# Mutating a minibinder against a fascin domain-containing protein

The target is a fascin domain-containing protein from Photorhabdus temperata.

Target sequence: MAFIIALQANNHLYWSLVSQGGVNYIQASESVISIRSKFKLKQLDTNTVELISDNGLYLSRISRVSGDYIEASKTCPDVYCKFTVEDVGVNKIALRADNKKYLSLSVQNGINYIKVDKVNVDANCHFKVFLP

Starting binder sequence: NKESEEEKERRKQQALFSAMMALWKIAVKAKEKGSMKLFEKLLKKELKKFAKKYPDVINSPDVKEMVRKATKDVREELKKAQ

This is the structural model for those sequences.
């Protein structure tokens, strides 16, 4: 079972597909919901989901030298594409990756990446869900 | 007037999120039991509760489409499990 959603970070920007240098990053970078900020939320079980971006690829934890990023990179989902949903408020969720760390808004050089870097949920891990 | 439209949209989003979470919960239960009849029974109960809490949204195209798609998905998933 799947739903089309948008996710708003605590900077009030929506998760969006942003392709840079051959990499399909997910960044909290759009102020309005567009086709690049819509994701297919696929239910796997009680609290586990997969997310598919506008380019048809699964969102995955990808390890790079500067840390773990969320990228739209997989044609077939694997364990790195599975996220646990946690309720953190009114219409707000946190997402926990396969390594038990949370997805978070992480600003690096003025770029609002979605990274996997938090052991404990904080405000940067709170994403408001919209059904466009 | 502006405030009214923003408040209506915020409440609609709360209702849609609530519907998504309810459909998610009952779909998991139905798949665990392998029972489409259980899904339909739980769906009737959730729709009654939803109509009481969100009377302005229950008949919207968004909710009807969510219910239709969820019902189709659960039916297809249960067929695959046989």
């Amino acid at each position: 079972m799947a739903f089309i959603i948008a996710l708003q970070a605590n900077n009030h920007l929506y998760w969006s597909l942003v392709s840079q240098g051959g990499v399909n990053y997910i960044q909290a970078s759009e102020s309005v919901i567009s086709i690049r900020s819509k994701f297919k939320l696929k239910q796997l079980d009680t609290n586990t989901v997969e997310l598919i971006s506008d380019n048809g690829l699964y969102l995955s934890r990808i390890s790079r030298v500067s840390g773990d990023y969320i990228e739209a990179s997989k044609t077939c989902p694997d364990v790195y594409c599975k996220f646990t949903v946690e309720d953190v408020g009114v219409n707000k969720i946190a997402l926990r990756a396969d390594n038990k760390k949370y997805l978070s808004l992480s600003v690096q050089n003025g770029i609002n990446y979605i990274k996997v870097d938090k052991v404990n949920v904080d405000a940067n891990c709170h994403f408001k869900v919209f059904l466009p | 007037n502006k405030e009214s439209e923003e408040e209506k949209e915020r409440r609609k989003q709360q209702a849609l999120f609530s519907a998504m979470m309810a459909l998610w919960k009952i779909a998991v239960k139905a798949k665990e039991k392998g029972s489409m009849k259980l899904f339909e029974k739980l769906l009737k109960k959730e729709l009654k509760k939803f109509a009481k809490k969100y009377p302005d949204v229950i008949n919207s195209p968004d909710v009807k489409e969510m219910v239709r798609k969820a019902t189709k998905d659960v039916r297809e998933e249960l067929k695959k499990a046989q």

All complexes here are computed models, and the binding outcomes drawn from them are predictions rather than measurements.

## Variant 1

With arginine in place of Gln13 and alanine in place of Leu16, predicted binding is much weaker than for the starting parent sequence. Gln13 lies against target Phe130 and hydrogen-bonds to the backbone of target Leu131, a residue Leu16 also touches. In the repositioned binder, Arg13 only grazes the target and Ala16 meets target Phe3. The two mutations' effects cannot be separated.

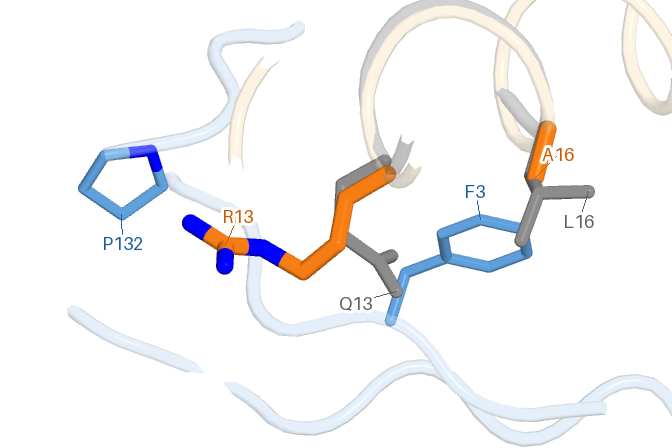
Arginine in place of Gln13 and alanine in place of Leu16, with the parent overlaid on the new pose: old side chains gray, new ones orange, and target Phe3 and Pro132 blue. Here and below, any dashes link polar atoms that lie close in one sampled model; only those that persist from model to model count as bonds in the text.

## Variant 2

Lysine in place of Trp24 is disfavored by the calculation. The tryptophan rests against target Gln43, Thr46, Asn47 and Val49 and hydrogen-bonds to the target backbone at Asp45 and Thr46. Lysine meets target Asn47 and Val85 in a different pose. A flexible, charged chain probably cannot replace the broad indole ring.

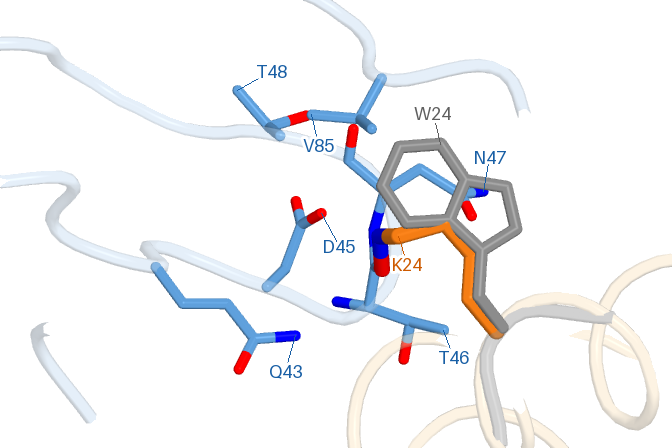
Lysine in place of Trp24 near target Gln43, Asn47 and Val85, parent overlaid on the new pose.

## Variant 3

A binder with threonine in place of Gln14 and histidine in place of Trp24 is predicted to bind far more weakly. Position 14 trades contact with target Val90 for hydrogen bonds to target Asn91, while His24 retains only target Gln43. The binder shifts, and its Phe17, Met20 and Leu23 lose contacts. The smaller ring may be responsible, but neither mutation is tested alone.

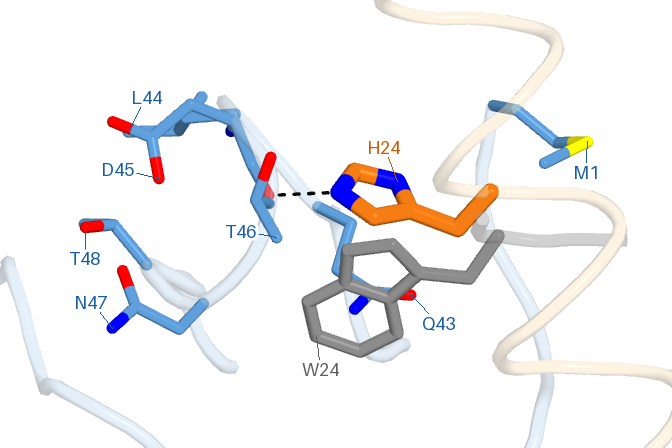
Histidine in place of Trp24, with target Gln43, Asp45 and Thr46.

## Variant 4

Isoleucine in place of Phe17 is computed to be highly unfavorable. Both side chains touch target Asn91 and Val129, but isoleucine exchanges target Ile93 for Phe130 and Leu131. Binder Leu16 and Leu23 also lose their contacts, suggesting that the flat ring helps seat the whole first helix.

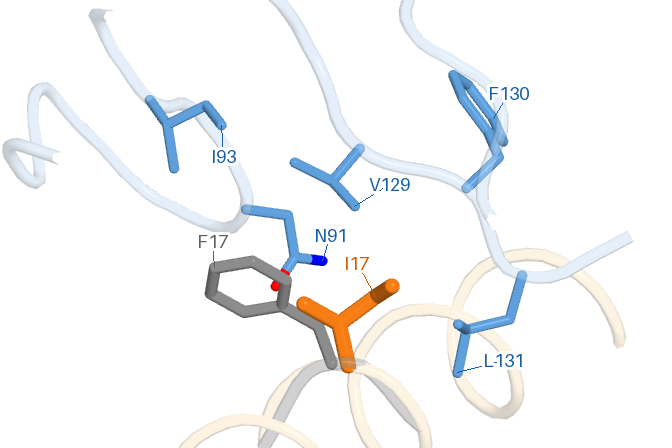
Isoleucine in place of Phe17 among target Asn91, Ile93 and Val129.

## Variant 5

Glycine in place of Gln14, together with tryptophan in place of Met20, makes predicted binding much weaker. The pose changes and position 14 leaves target Val90. Trp20 keeps methionine's contacts with target Phe3 and Leu41, but abandons Leu131 for the target's Gln43, Thr46, Val49 and Val85. Either tryptophan's bulk or glycine's tendency to loosen helices could contribute.

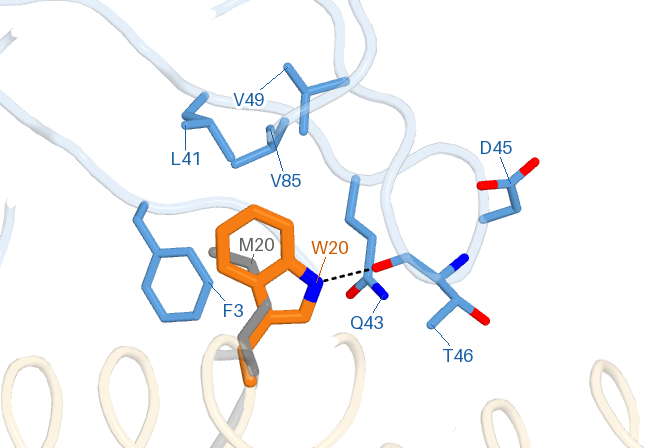
Tryptophan in place of Met20 near target Phe3, Leu41 and Thr46, parent overlaid on the new pose.

## Variant 6

Phenylalanine in place of Leu23 weakens predicted binding. Leucine sits against target Phe3, whereas the new ring merely brushes target Met1. Hydrophobic character alone seems insufficient here.

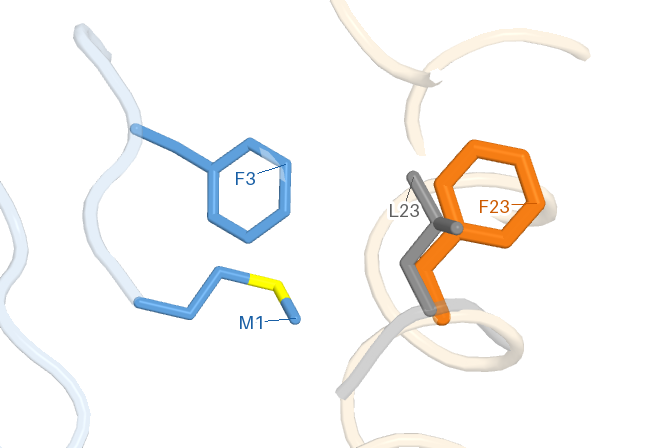
Phenylalanine in place of Leu23, with target Met1 and Phe3.

## Variant 7

Lysine in place of Ala27 is strongly disfavored by the calculation. Alanine's methyl group contacts target Met1. With lysine the binder docks differently, the new side chain touching target Thr46 and hydrogen-bonding to target Asn47. The original site may not accommodate a long, charged residue.

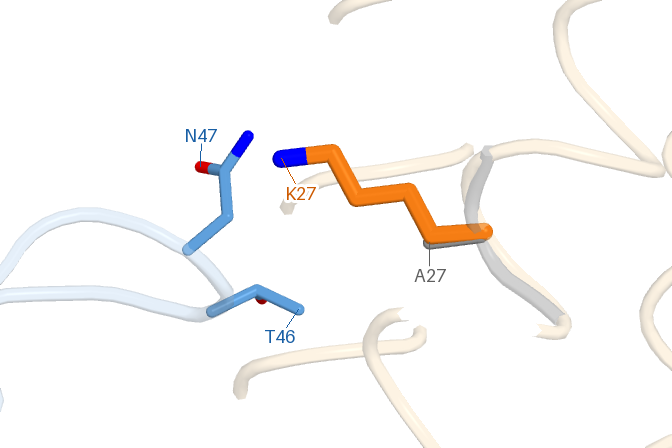
Lysine in place of Ala27 beside target Thr46 and Asn47, parent overlaid on the new pose.

## Variant 8

With aspartate in place of Ala70, in its third helix, the binder is predicted to bind much more weakly. Aspartate keeps the contact with target Met1 and adds target Phe3, which binder Leu23 loses. Holding a carboxylate against these nonpolar side chains probably carries a desolvation cost.

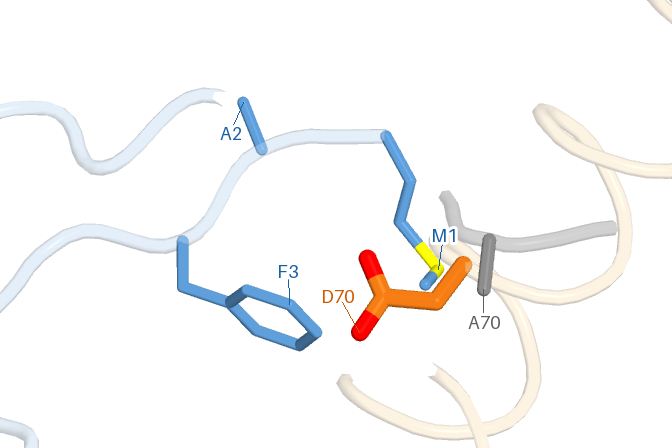
Aspartate in place of Ala70, with target Met1, Ala2 and Phe3.

## Variant 9

Glutamate in place of Ala70 is also computed to be very unfavorable. It likewise reaches target Met1 and Phe3, and this time binder Met66 parts from target Leu131. The longer acid offers no rescue, consistent with a site suited to something small and uncharged.

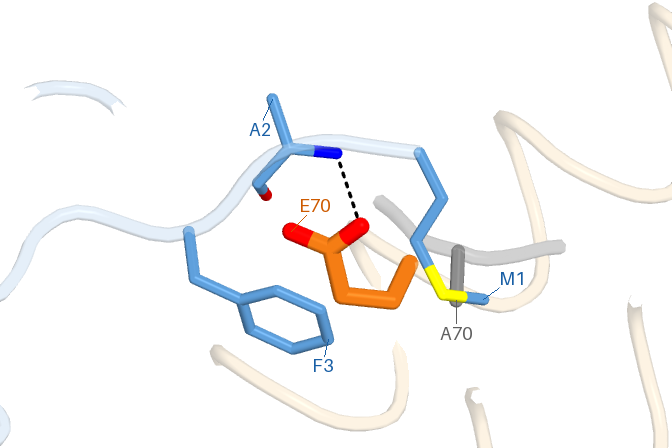
Glutamate in place of Ala70, with target Met1, Ala2 and Phe3.

## Variant 10

Arginine in place of Met20 gives far weaker predicted binding. Methionine nestles among target Phe3, Leu41 and Leu131, while arginine meets target Phe3 and Gln43 in another pose. That hydrophobic cluster is presumably a poor home for a charge.

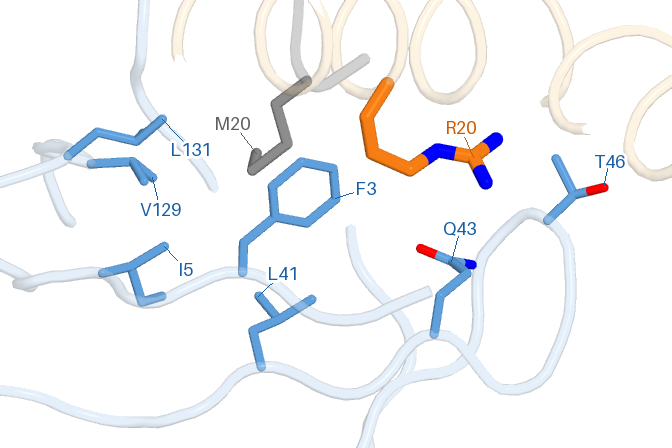
Arginine in place of Met20, with target Phe3, Leu41, Gln43 and Leu131.

## Variant 11

For lysine in place of Leu23, predicted binding is much weaker. The binder reorients, and position 23 leaves target Phe3 to touch target Thr46 and hydrogen-bond to target Gln43. The polar interaction apparently cannot make up for leucine's fit against the aromatic ring.

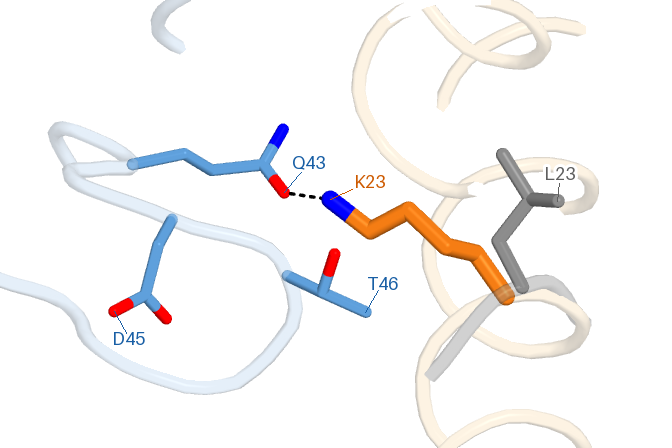
Lysine in place of Leu23 near target Gln43 and Thr46, parent overlaid on the new pose.

## Variant 12

Valine in place of Met66 is favored by the calculation, and this variant becomes the parent sequence. The third-helix residue keeps target Phe3 but gives up target Leu131. New hydrogen bonds link binder Lys31 to target Gln43 and binder Asp73 to the backbone of target Ala2. The compact side chain may let the helices settle into a better position.

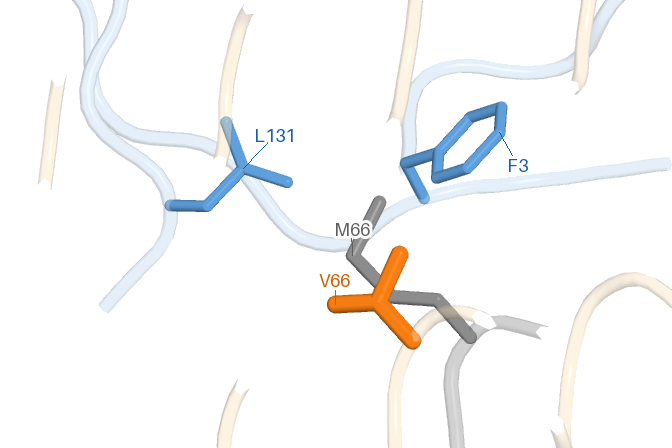
Valine in place of Met66, with target Phe3 and Leu131.

## Variant 13

Tyrosine in place of Val28 is computed to be unfavorable relative to the new parent sequence. Valine only skims target Gln43, Asp45 and Thr46. Tyrosine leans more fully on the latter two, but the hydrogen bonds from binder Lys31 and Asp73 disappear. Added bulk here may disturb the fit elsewhere.

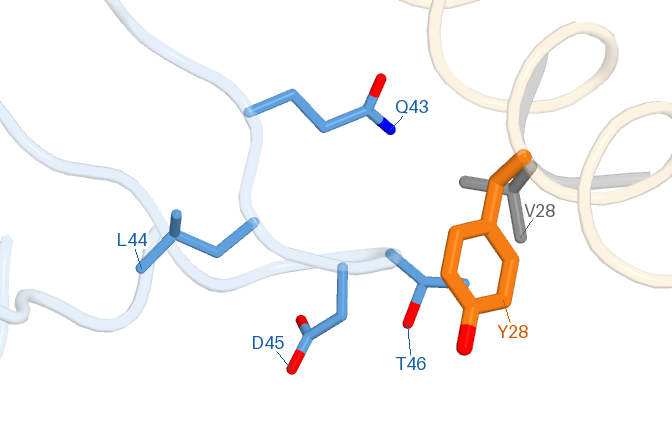
Tyrosine in place of Val28 beside target Asp45 and Thr46.

## Variant 14

Leucine in place of Asp73 is heavily disfavored by the calculation. Aspartate touches target Met1 and hydrogen-bonds to the backbone of target Ala2, a bond leucine's side chain cannot make. That loss may matter, but the variant cannot be placed reliably on the target, so its contacts are unknown.

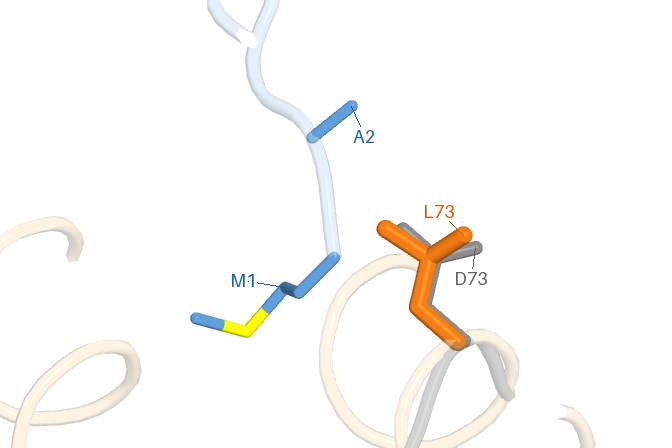
Leucine in place of Asp73 near target Met1 and Ala2, variant overlaid on the parent's pose.

## Variant 15

With tyrosine in place of Leu23, the binder is predicted to bind far more weakly. Tyrosine retains target Phe3 and adds target Met1. Binder Trp24, Ala70 and Val74 gain contacts, but Ala70 leaves target Met1 and the binder's Lys31 and Asp73 lose their hydrogen bonds. The larger ring seems to rearrange its surroundings at a net cost.

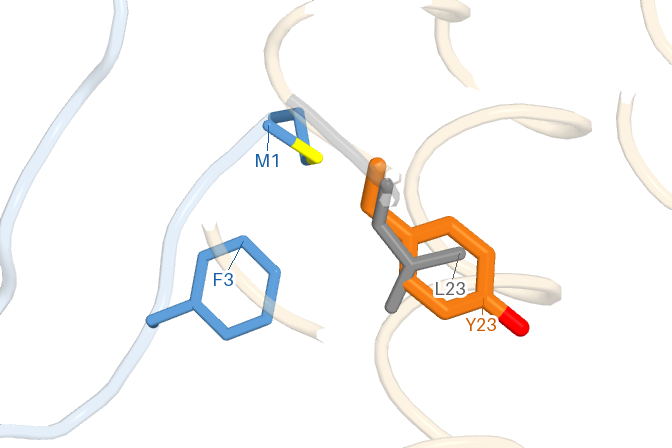
Tyrosine in place of Leu23, with target Met1 and Phe3.

## Variant 16

Phenylalanine in place of Leu23, now in the parent sequence carrying Val66, makes predicted binding much weaker. The side chain moves from target Phe3 to Met1. Binder Trp24 gains target Val85, but binder Lys31 loses its bond to target Gln43. Again, leucine's shape appears to fit better than a ring.

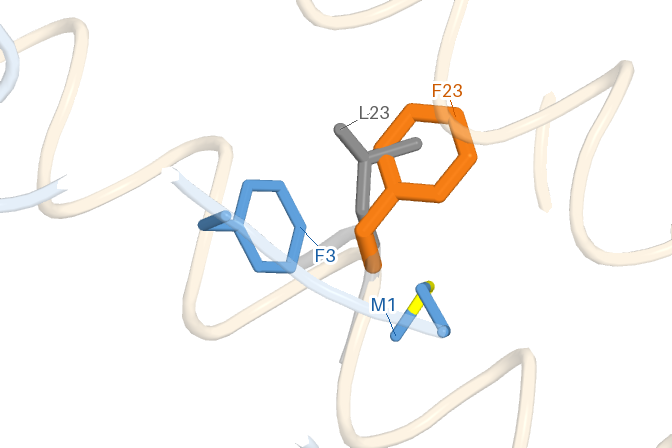
Phenylalanine in place of Leu23, with target Met1 and Phe3.

## Variant 17

Together, tyrosine in place of Gln13 and phenylalanine in place of Ala27 are computed to be highly unfavorable. In an altered pose, Tyr13 leaves target Phe130, contacts target Phe3 and Leu131, and hydrogen-bonds to the backbone of target Ile4. Position 27 moves from target Met1 to Thr46 and Asn47. Either large ring could be displacing the binder.

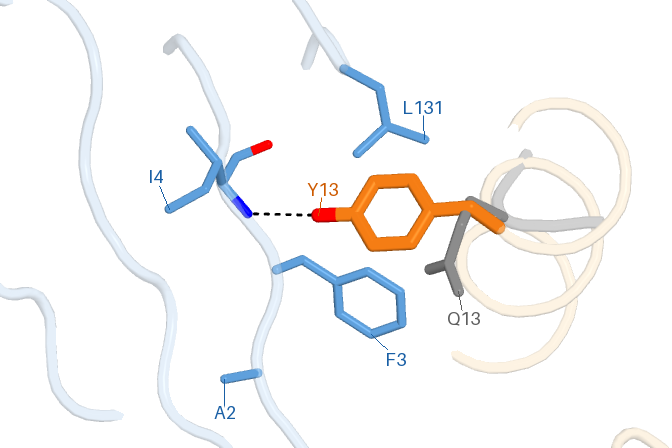
Tyrosine in place of Gln13 near target Phe3, Ile4 and Leu131, parent overlaid on the new pose.

## Variant 18

With glutamine in place of Met21 and leucine in place of Phe50, the binder is predicted to bind more tightly, and both mutations are kept. Neither original residue contacts the target consistently. Gln21 just reaches target Asp87, Leu50 in the second helix stays off the interface, and binder Ala70 gains target Phe3. These small changes do not clearly explain the result, and neither mutation can be credited alone.

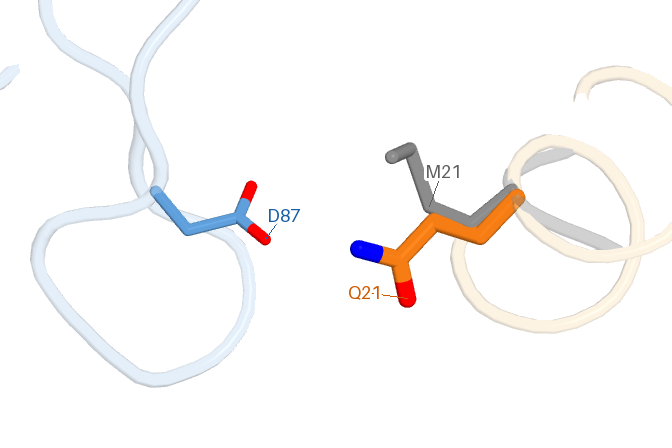
Glutamine in place of Met21, with target Asp87.

## What the predictions favor

The best design is variant 18, with glutamine in place of Met21, leucine in place of Phe50 and valine in place of Met66. Its interface is modeled with confidence, and its predicted binding is much stronger than the starting binder's.

Final binder sequence: NKESEEEKERRKQQALFSAMQALWKIAVKAKEKGSMKLFEKLLKKELKKLAKKYPDVINSPDVKEVVRKATKDVREELKKAQ

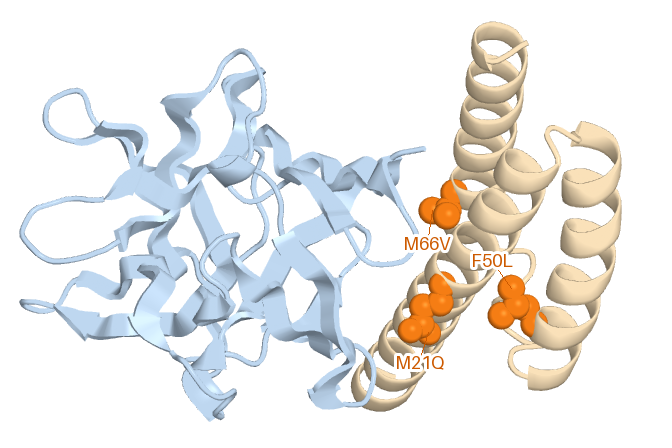
The final complex, with the target pale blue, the binder pale orange and side chains that differ from the start as orange spheres.

The predictions favor a largely nonpolar face on the binder's first helix. Aromatic Phe17 meets target Asn91 and Val129, while Trp24 combines broad packing with hydrogen bonds to the target backbone at Asp45 and Thr46. Nonaromatic Leu16, Met20 and Leu23 of the binder cover target Phe3 and Leu131. Compact side chains suit binder positions 27, 66 and 70, around target Met1 and Phe3.

Polar binder residues supply hydrogen bonds around this core: Gln13 to target Asn91 and Leu131, Lys31 to target Gln43, and Asp73 and Glu77 to the target backbone at Ala2 and Met1, respectively.

The calculations argue against charge at binder positions 20, 23, 24, 27 and 70, aromatic rings at 23 and 28, and giving up the ring at 17 or the carboxylate at 73. New local contacts do not pay off in these models when they come with a changed pose or broken hydrogen bonds elsewhere.